# Side-chain substitutions in a minibinder against an AhpC/TSA family protein

The target is an AhpC/TSA family protein from Chitinophagaceae, possibly just one domain of it. Its site combines helices, strands and loops.

Target sequence: MRIPFVLLMLVSLFACDKYKERISSVELITSDLKKDSLFKGLVKLTFNSIPESMLQDSLAFLVLPVQAICPSCREKTVDSIVKYQHHLPDKHFIIISANGGRKLINSFFKEEHKRLPVIEGKLFLDSTNMAHRYELYEDKPTMYYTYRGKAYKKVSSMPATVRKDLHQFFSGNSDLQ

Starting binder, 64 residues: MSEERRRRNAAARREMVALLARFKREDGPSEEEQLLWLISLADNYELEDLKEVARQVIREVKAQ

Computed backbone of the complex, before any changes:
């Protein structure tokens, strides 16, 4: 009787592990033109705040379009931004995009009972939705990993993977897992 | 309230004022996109007075 119960619990754990191991919508960016244009768009939306000496490094960017995305994904992303606001990795940047100004962005944080943080040199407001014009997102929180002035990896967070994707972004680990 | 934030706000204001002055003289904006980018810049530093001027410039250029 105990052996069947333990075996049943092990099967449940394996099913959860397999579900958690589902890879997010990860795209390795192969076009040199696209690598360059995506990086330029990301840097432009940080408003010249990235030191020139750092542009050659491995950088990471979180693009949060607060409108027209899954409310659960928005909630988790807002929570993570607020949770890690004082411990954001040095070469990681956040761009919050909306079409409707700073007031609209503030309202989405308020809906989650949070306050939009100020993270000097690392969190930026795209309040006129230029990220969409630069094709930096479609309908999901999106992370870009860049090296030597090129965006080489794009992670579009799905509801099932957004917790894992956020953990990887905020932990400073740029490797695909 | 940090000194770094005040420096960045002052620099952002100077850059935006210079660009808006150029647009009002003889060069319209090369693209509406640049003015929308400037409005986002103003929102980062809460420069509401310059944000409204940038919106007015966009309307004037579009009316031409």
């Amino acid at each position: 009787m105990r052996i069947p119960f333990v075996l049943l619990m092990l099967v449940s754990l394996f099913a959860c592990d397999k579900y958690k191991e589902r890879i997010s919508s990860v795209e390795l960016i192969t076009s040199d033109l696209k690598k360059d244009s995506l990086f330029k768009g990301l840097v432009k939306l940080t408003f010249n705040s990235i030191p020139e000496s750092m542009l050659q490094d491995s950088l990471a960017f979180l693009v949060l379009p607060v409108q027209a995305i899954c409310p659960s994904c928005r909630e988790k992303t807002v929570d993570s931004i607020v949770k890690y606001q004082h411990h954001l990795p040095d070469k990681h940047f956040i761009i919050i995009s909306a079409n409707g100004g700073r007031k609209l962005i503030n309202s989405f944080f308020k809906e989650e009972h949070k306050r939009l943080p100020v993270i000097e040199g690392k969190l930026f407001l795209d309040s006129t939705n230029m990220a969409h014009r630069y094709e930096l997102y479609e309908d999901k929180p999106t992370m870009y990993y860049t090296y030597r002035g090129k965006a080489y990896k794009k992670v579009s967070s799905m509801p099932a993977t957004v917790r894992k994707d956020l953990h990887q972004f905020f932990s400073g680990n740029s490797d695909l897992q | 309230m940090s000194e770094e934030r005040r420096r960045r706000n002052a620099a952002a204001r100077r850059e935006m004022v210079a660009l808006l002055a150029r647009f009002k003289r003889e060069d319209g904006p090369s693209e509406e996109e640049q003015l929308l980018w400037l409005i986002s810049l103003a929102d980062n530093y809460e420069l509401e007075d310059l944000k409204e001027v940038a919106r007015q410039v966009i309307r004037e250029v579009k009316a031409q």

The binder's second helix lies across target Phe47 and the stretch from Phe124 to Met130, between Arg102 and Tyr134. Nothing here is measured: every structure and outcome is a prediction. Each mutant is compared with the parent, the best design so far.

## 1. Aspartate 43 to histidine

Changing aspartate 43 to histidine lowers predicted affinity. This helix 2 aspartate hydrogen-bonds to target Ser127 and the Arg102 backbone, while the mutant cannot be placed reliably. A small acid probably suits that positively charged spot better than a ring.

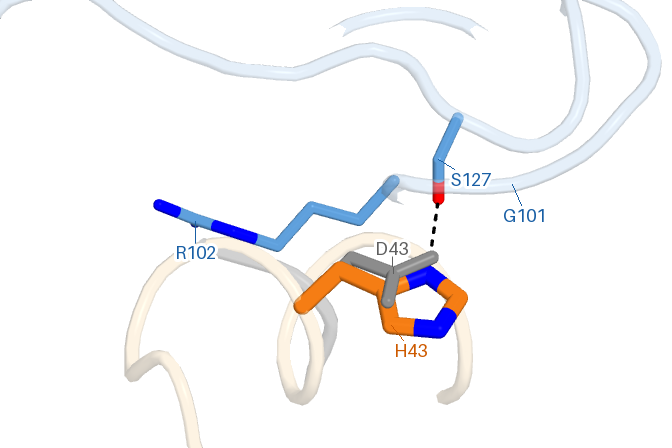
Aspartate 43 to histidine near target Gly101, Arg102 and Ser127, with the old side chain gray, the new one orange and target residues blue. Throughout, dashed lines are the polar contacts of just the one model drawn; the description keeps to bonds found in a majority of the models.

## 2. Leucine 36 to isoleucine, leucine 41 to methionine

With leucine 36 changed to isoleucine and leucine 41 to methionine, computed binding drops sharply. In helix 2, Leu36 rests against target Thr128 and Met130, and Leu41 against target Phe47. The mutant's position is uncertain. Shape may matter beyond hydrophobicity, though neither substitution can be singled out.

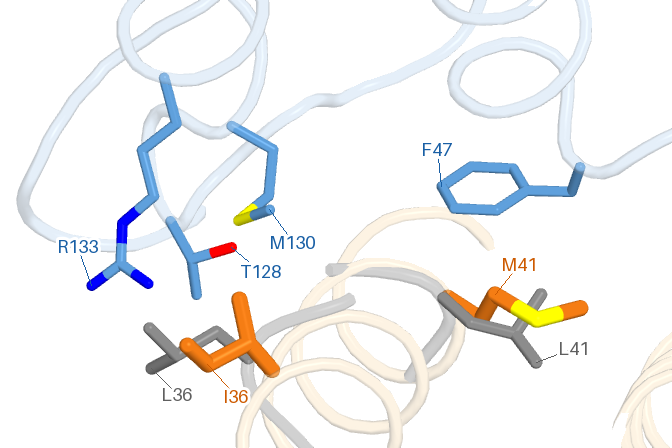
Leucine 36 to isoleucine and leucine 41 to methionine, with target Phe47, Thr128, Met130 and Arg133.

## 3. Arginine 5 to histidine

Substituting histidine for arginine 5 is predicted to be harmless, though no improvement. The helix 1 arginine sits near the similarly charged target Arg102, and histidine makes no lasting contact. Any repulsion there seems minor.

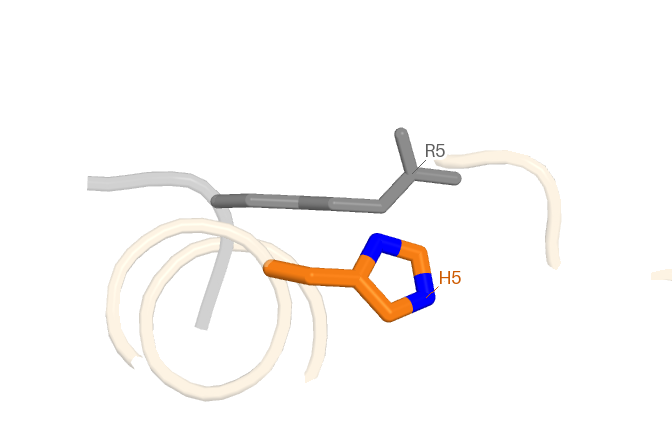
Arginine 5 to histidine, with the old binder laid onto the new pose and no target residue close enough to draw.

## 4. Asparagine 44 to valine

The asparagine 44 to valine mutant scores far below the parent. Asn44, in helix 2, touches target Phe47, Phe124 and Leu125 and hydrogen-bonds to the Leu125 backbone. Valine's side chain cannot make that bond, which may be why the model finds no convincing complex.

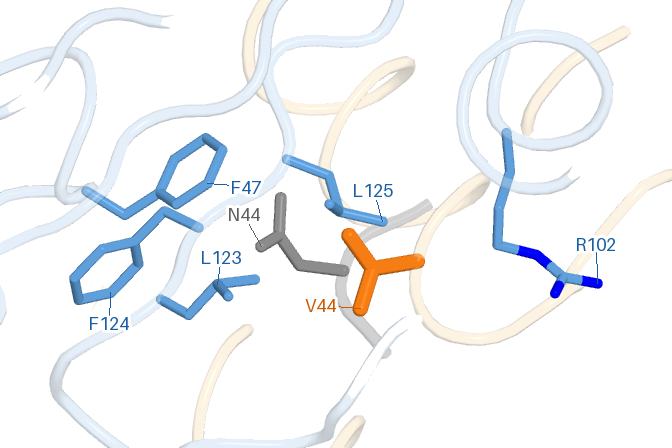
Asparagine 44 to valine, with target Phe47, Arg102, Leu123, Phe124 and Leu125.

## 5. Isoleucine 39 to leucine

Computed binding goes down when isoleucine 39 becomes leucine. Both side chains touch target Thr128 from helix 2, and binder Glu32 even gains a salt bridge to target Arg133. The contacts leave the decline unexplained.

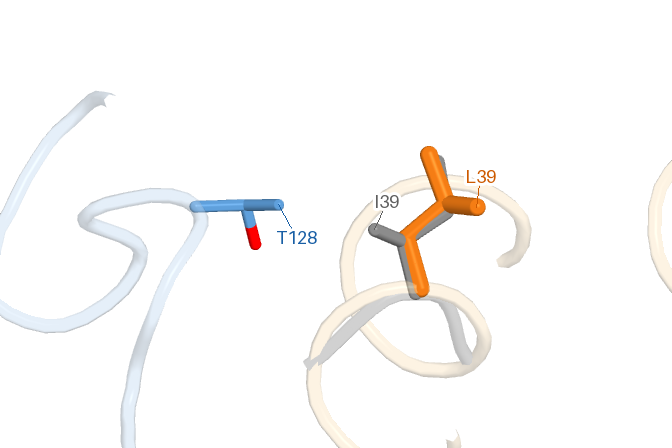
Isoleucine 39 to leucine beside target Thr128.

## 6. Arginine 5 to lysine, leucine 36 to histidine

Arginine 5 to lysine, paired with leucine 36 to histidine, is predicted to be harmful. Lys5 has no stable target contact, while His36 still touches target Thr128 and Met130 and hydrogen-bonds to Thr128.

However, binder Ser40 loses its bonds to Thr128, and binder Trp37 trades a bond to the target's Lys44 backbone for one to Tyr134. The ring may shift helix 2, although its effect is not isolated.

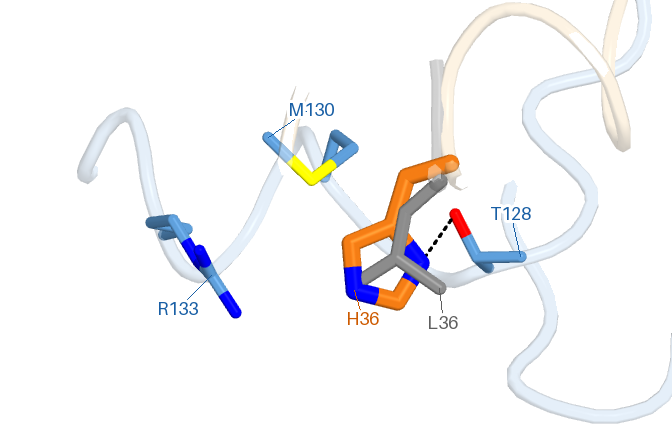
Leucine 36 to histidine, with target Thr128, Met130 and Arg133.

## 7. Glutamate 33 to glutamine, leucine 41 to asparagine

Changing glutamate 33 to glutamine and leucine 41 to asparagine makes binding much less likely, by the model. Glu33, in helix 2, lies against target Met130 and hydrogen-bonds to Tyr134, while Leu41 covers target Phe47. No dependable arrangement emerges, and the lost charge, the lost hydrophobic surface or both could be responsible.

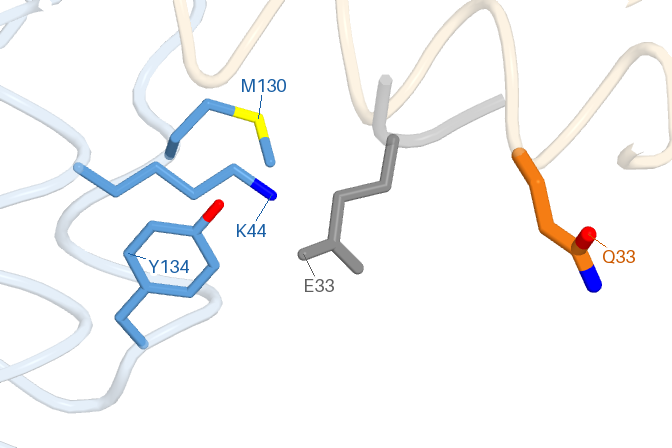
Glutamate 33 to glutamine, laid onto the earlier design's pose, with target Lys44, Met130 and Tyr134.

## 8. Arginine 8 to asparagine, glutamate 33 to isoleucine

Predicted affinity is far lower with arginine 8 changed to asparagine and glutamate 33 to isoleucine. Arg8, in helix 1, only grazes target Glu120 and Gly121, whereas isoleucine cannot reproduce Glu33's bond to target Tyr134. Position 33 is the likelier cause, but the paired substitutions and an unreliable pose leave that open.

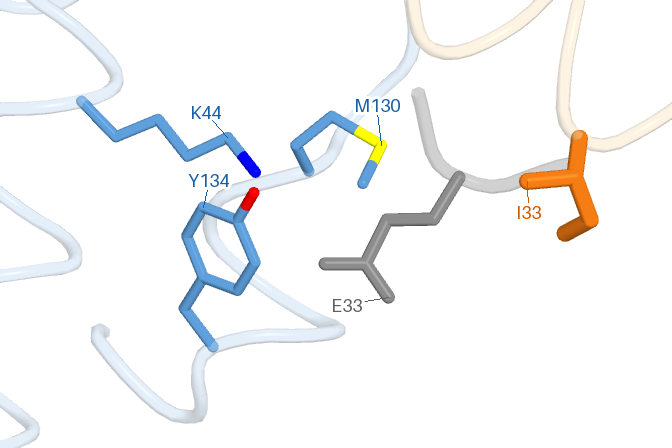
Glutamate 33 to isoleucine, laid onto the earlier design's pose, with target Lys44, Met130 and Tyr134.

## 9. Serine 40 to alanine

The serine 40 to alanine mutant scores below the parent. From mid-helix 2, serine touches target Phe47 and Asp126 and hydrogen-bonds to Thr128 and the backbones of Ser127 and Thr128. Alanine lacks the hydroxyl that probably anchors this network, and the mutant docks without confidence.

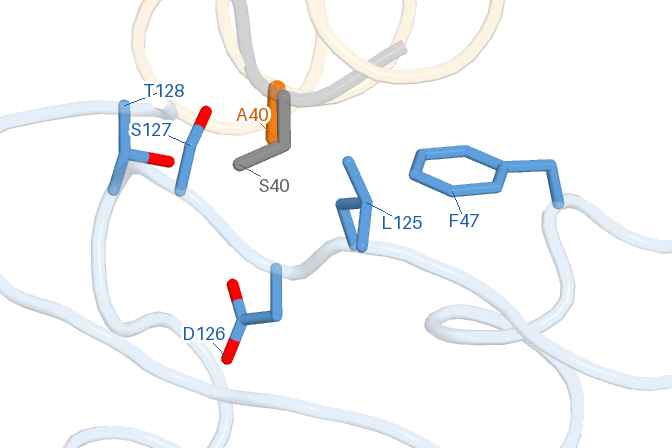
Serine 40 to alanine, with target Phe47, Leu125, Asp126, Ser127 and Thr128.

## 10. Leucine 19 to lysine

Replacing leucine 19 with lysine gives much higher predicted affinity. The helix 1 leucine has no consistent target contact, but lysine hydrogen-bonds to the target's Phe47 backbone. Binder Arg22 now meets target Asn48, and binder Phe23 and Asp27 meet target Lys44, although binder Asn44 leaves target Phe47 and Phe124.

A polar side chain may help helix 1 settle against this loop, widening the interface. This mutant becomes the parent.

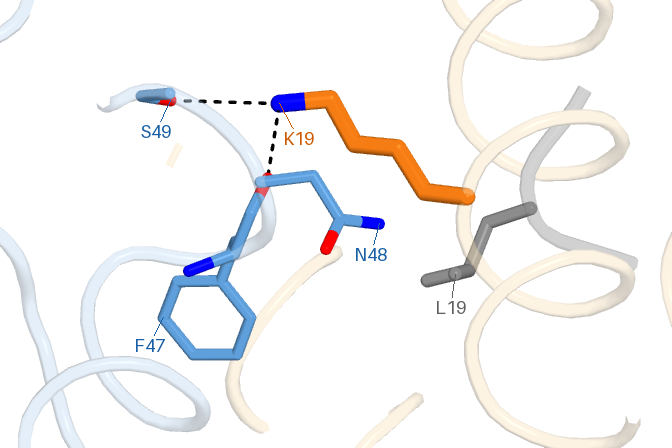
Leucine 19 to lysine, with the old binder laid onto the new pose, near target Phe47, Asn48 and Ser49.

## 11. Leucine 41 to valine, asparagine 44 to glutamine

Together, leucine 41 to valine and asparagine 44 to glutamine send computed binding steeply down. Val41 still touches target Phe47. Gln44 keeps the bond to the target's Leu125 backbone and adds contacts with Phe47, Phe124 and Arg102, but binder Ser40 loses a bond to target Asp126. Shortening one side chain while lengthening the other may unseat the helix.

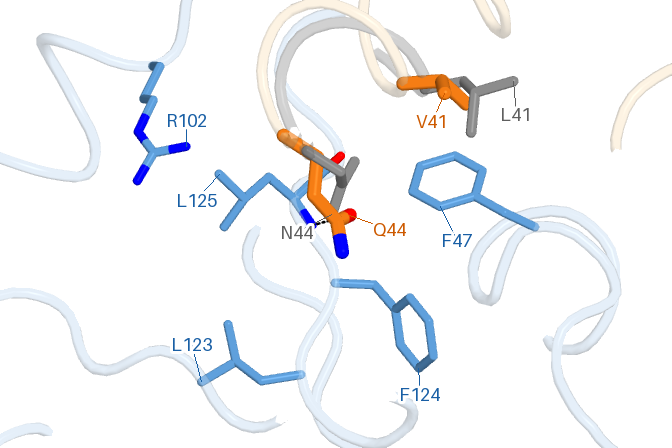
Leucine 41 to valine and asparagine 44 to glutamine, with target Phe47, Arg102, Leu123, Phe124 and Leu125.

## 12. Leucine 41 to serine

On its own, leucine 41 to serine is predicted to be very harmful. Serine still reaches target Phe47, as binder Asn44 now does, but binder Lys19, Arg22 and Phe23 all lose target contacts. Leucine's size and shape may both cover the aromatic ring and support helix 1.

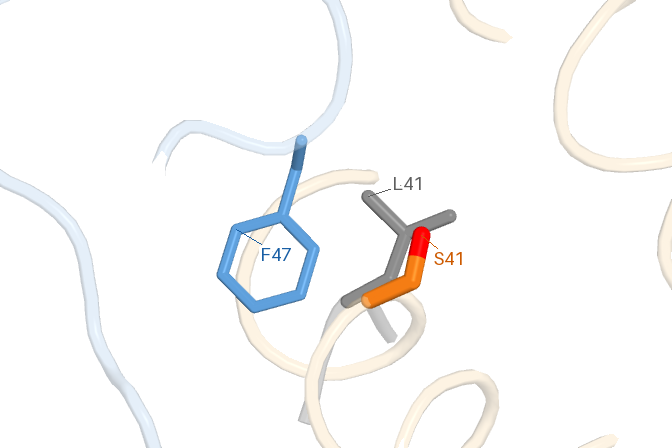
Leucine 41 to serine beside target Phe47.

## 13. Glutamate 33 to glutamine

Glutamate 33 to glutamine, this time alone, scores far below the parent. Here Glu33 forms a salt bridge with target Lys44 besides contacting Met130 and Tyr134, while the mutant has no trustworthy pose. Glutamine is nearly the same size, so the negative charge appears to matter.

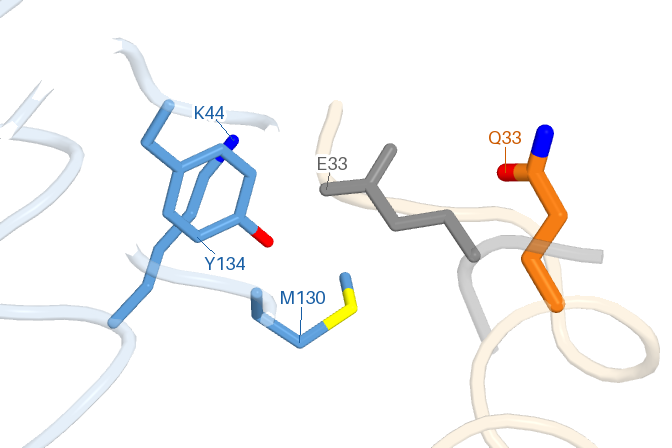
Glutamate 33 to glutamine, laid onto the earlier design's pose, near target Lys44, Met130 and Tyr134.

## 14. Aspartate 49 to glycine, lysine 51 to glutamate

Computed binding goes up with aspartate 49 changed to glycine and lysine 51 to glutamate. Neither position, in a loop and helix 3 respectively, holds a target contact before or after. Elsewhere, binder Lys19 and Phe23 gain contacts with target Asn48, and binder Pro29 replaces Asp27 against target Lys44, while binder Ser40 loses its bond to target Asp126.

The benefit is presumably indirect and cannot be assigned to either substitution. Both are carried forward.

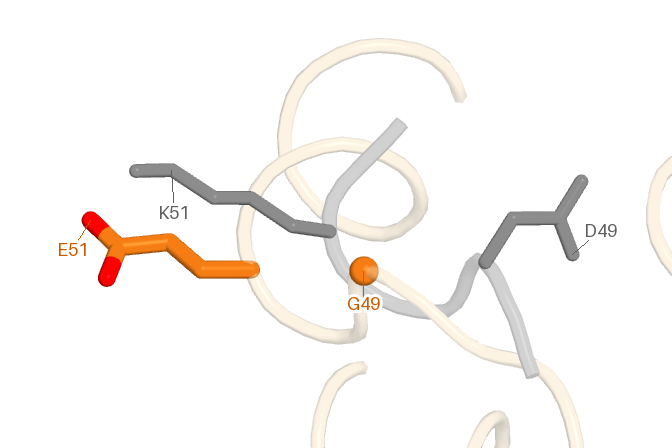
Aspartate 49 to glycine and lysine 51 to glutamate, with no target residue close enough to draw.

## 15. Aspartate 27 to asparagine

Aspartate 27 to asparagine is predicted to be helpful. This helix 1 residue gives up a salt bridge with target Lys40 and instead lies against both Lys40 and Lys44. Binder Lys19, Phe23 and Pro29 each lose a contact, so the gain is hard to explain, though exposed salt bridges often contribute little. Asn27 joins the parent.

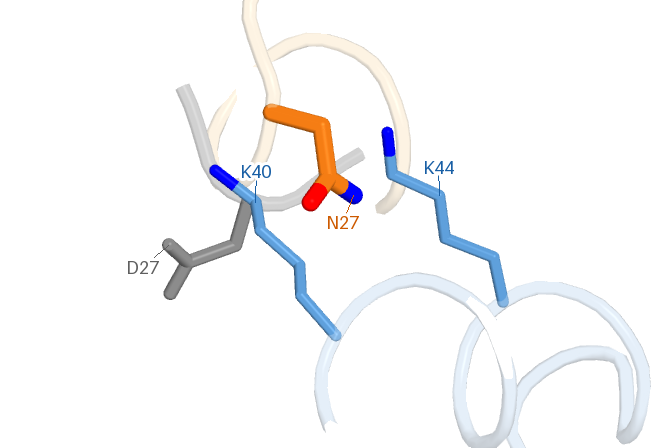
Aspartate 27 to asparagine, with target Lys40 and Lys44.

## 16. Glutamate 33 to tyrosine

Turning glutamate 33 into tyrosine makes binding less likely, by the model. Tyrosine touches target Met130 and Arg133 but loses the salt bridge to Lys44 and the bond to Tyr134. Binder Leu36 and Asn44 gain contacts, while Asn27 leaves target Lys40. The added packing apparently cannot replace the carboxylate.

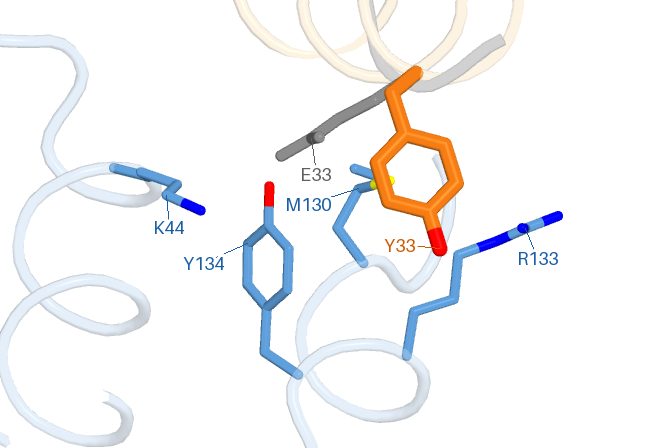
Glutamate 33 to tyrosine, with target Lys44, Met130, Arg133 and Tyr134.

## 17. Lysine 19 to glutamate

Predicted affinity is essentially unchanged when lysine 19 becomes glutamate. Lysine hydrogen-bonds to target Phe47 and Asn48, whereas glutamate only brushes them. Neither those bonds nor the positive charge seems essential, so the earlier gain may come from replacing leucine with something polar. The parent keeps Lys19.

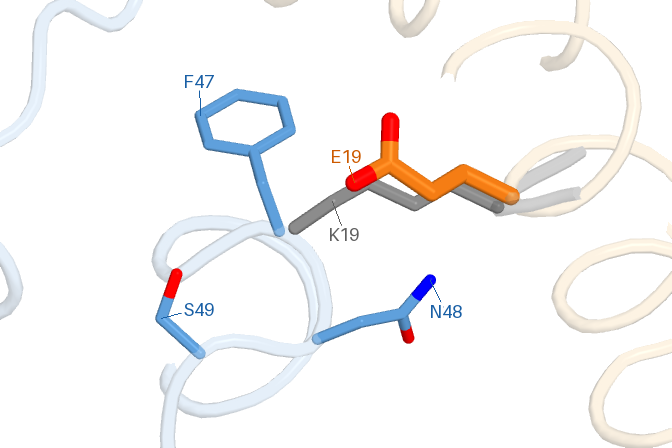
Lysine 19 to glutamate near target Phe47, Asn48 and Ser49.

## What this target wants from a binder

The best design is mutant 15, which carries Lys19, Asn27, Gly49 and Glu51. It scores far above the start and has a confidently predicted interface.

Final sequence: MSEERRRRNAAARREMVAKLARFKRENGPSEEEQLLWLISLADNYELEGLEEVARQVIREVKAQ

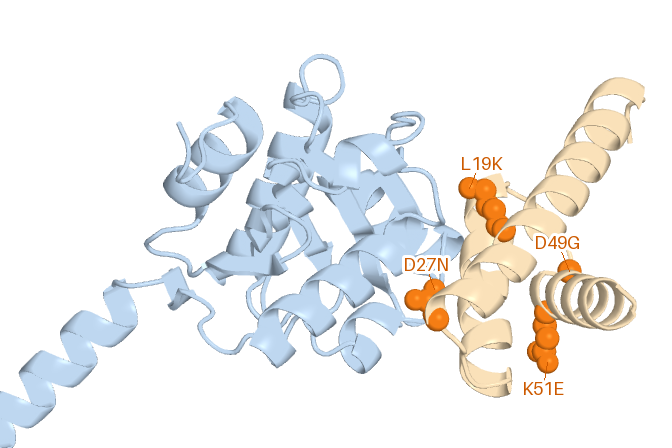
The whole final complex, with the target pale blue, the binder pale orange and side chains that differ from the start as orange spheres.

The predictions favor keeping helix 2 as the core of the interface. Its polar anchors are Glu33 for target Lys44 and Tyr134, Ser40 for target Ser127 and Thr128, Asp43 for target Arg102, and Asn44 for the target's Leu125 backbone. Around them, Leu41 and Trp37 cover target Phe47, while Ile39 and Leu36 meet target Thr128. Trp37 is untested, and Leu36 is changed only in pairs.

The computed gains come from outside that helix: a long polar residue of either charge at binder position 19, a neutral amide at 27, and Gly49 together with Glu51. The predictions argue against neutralizing Glu33 or Asp43, removing the Ser40 hydroxyl, shrinking Leu41, making Asn44 hydrophobic, or even swapping Ile39 for leucine.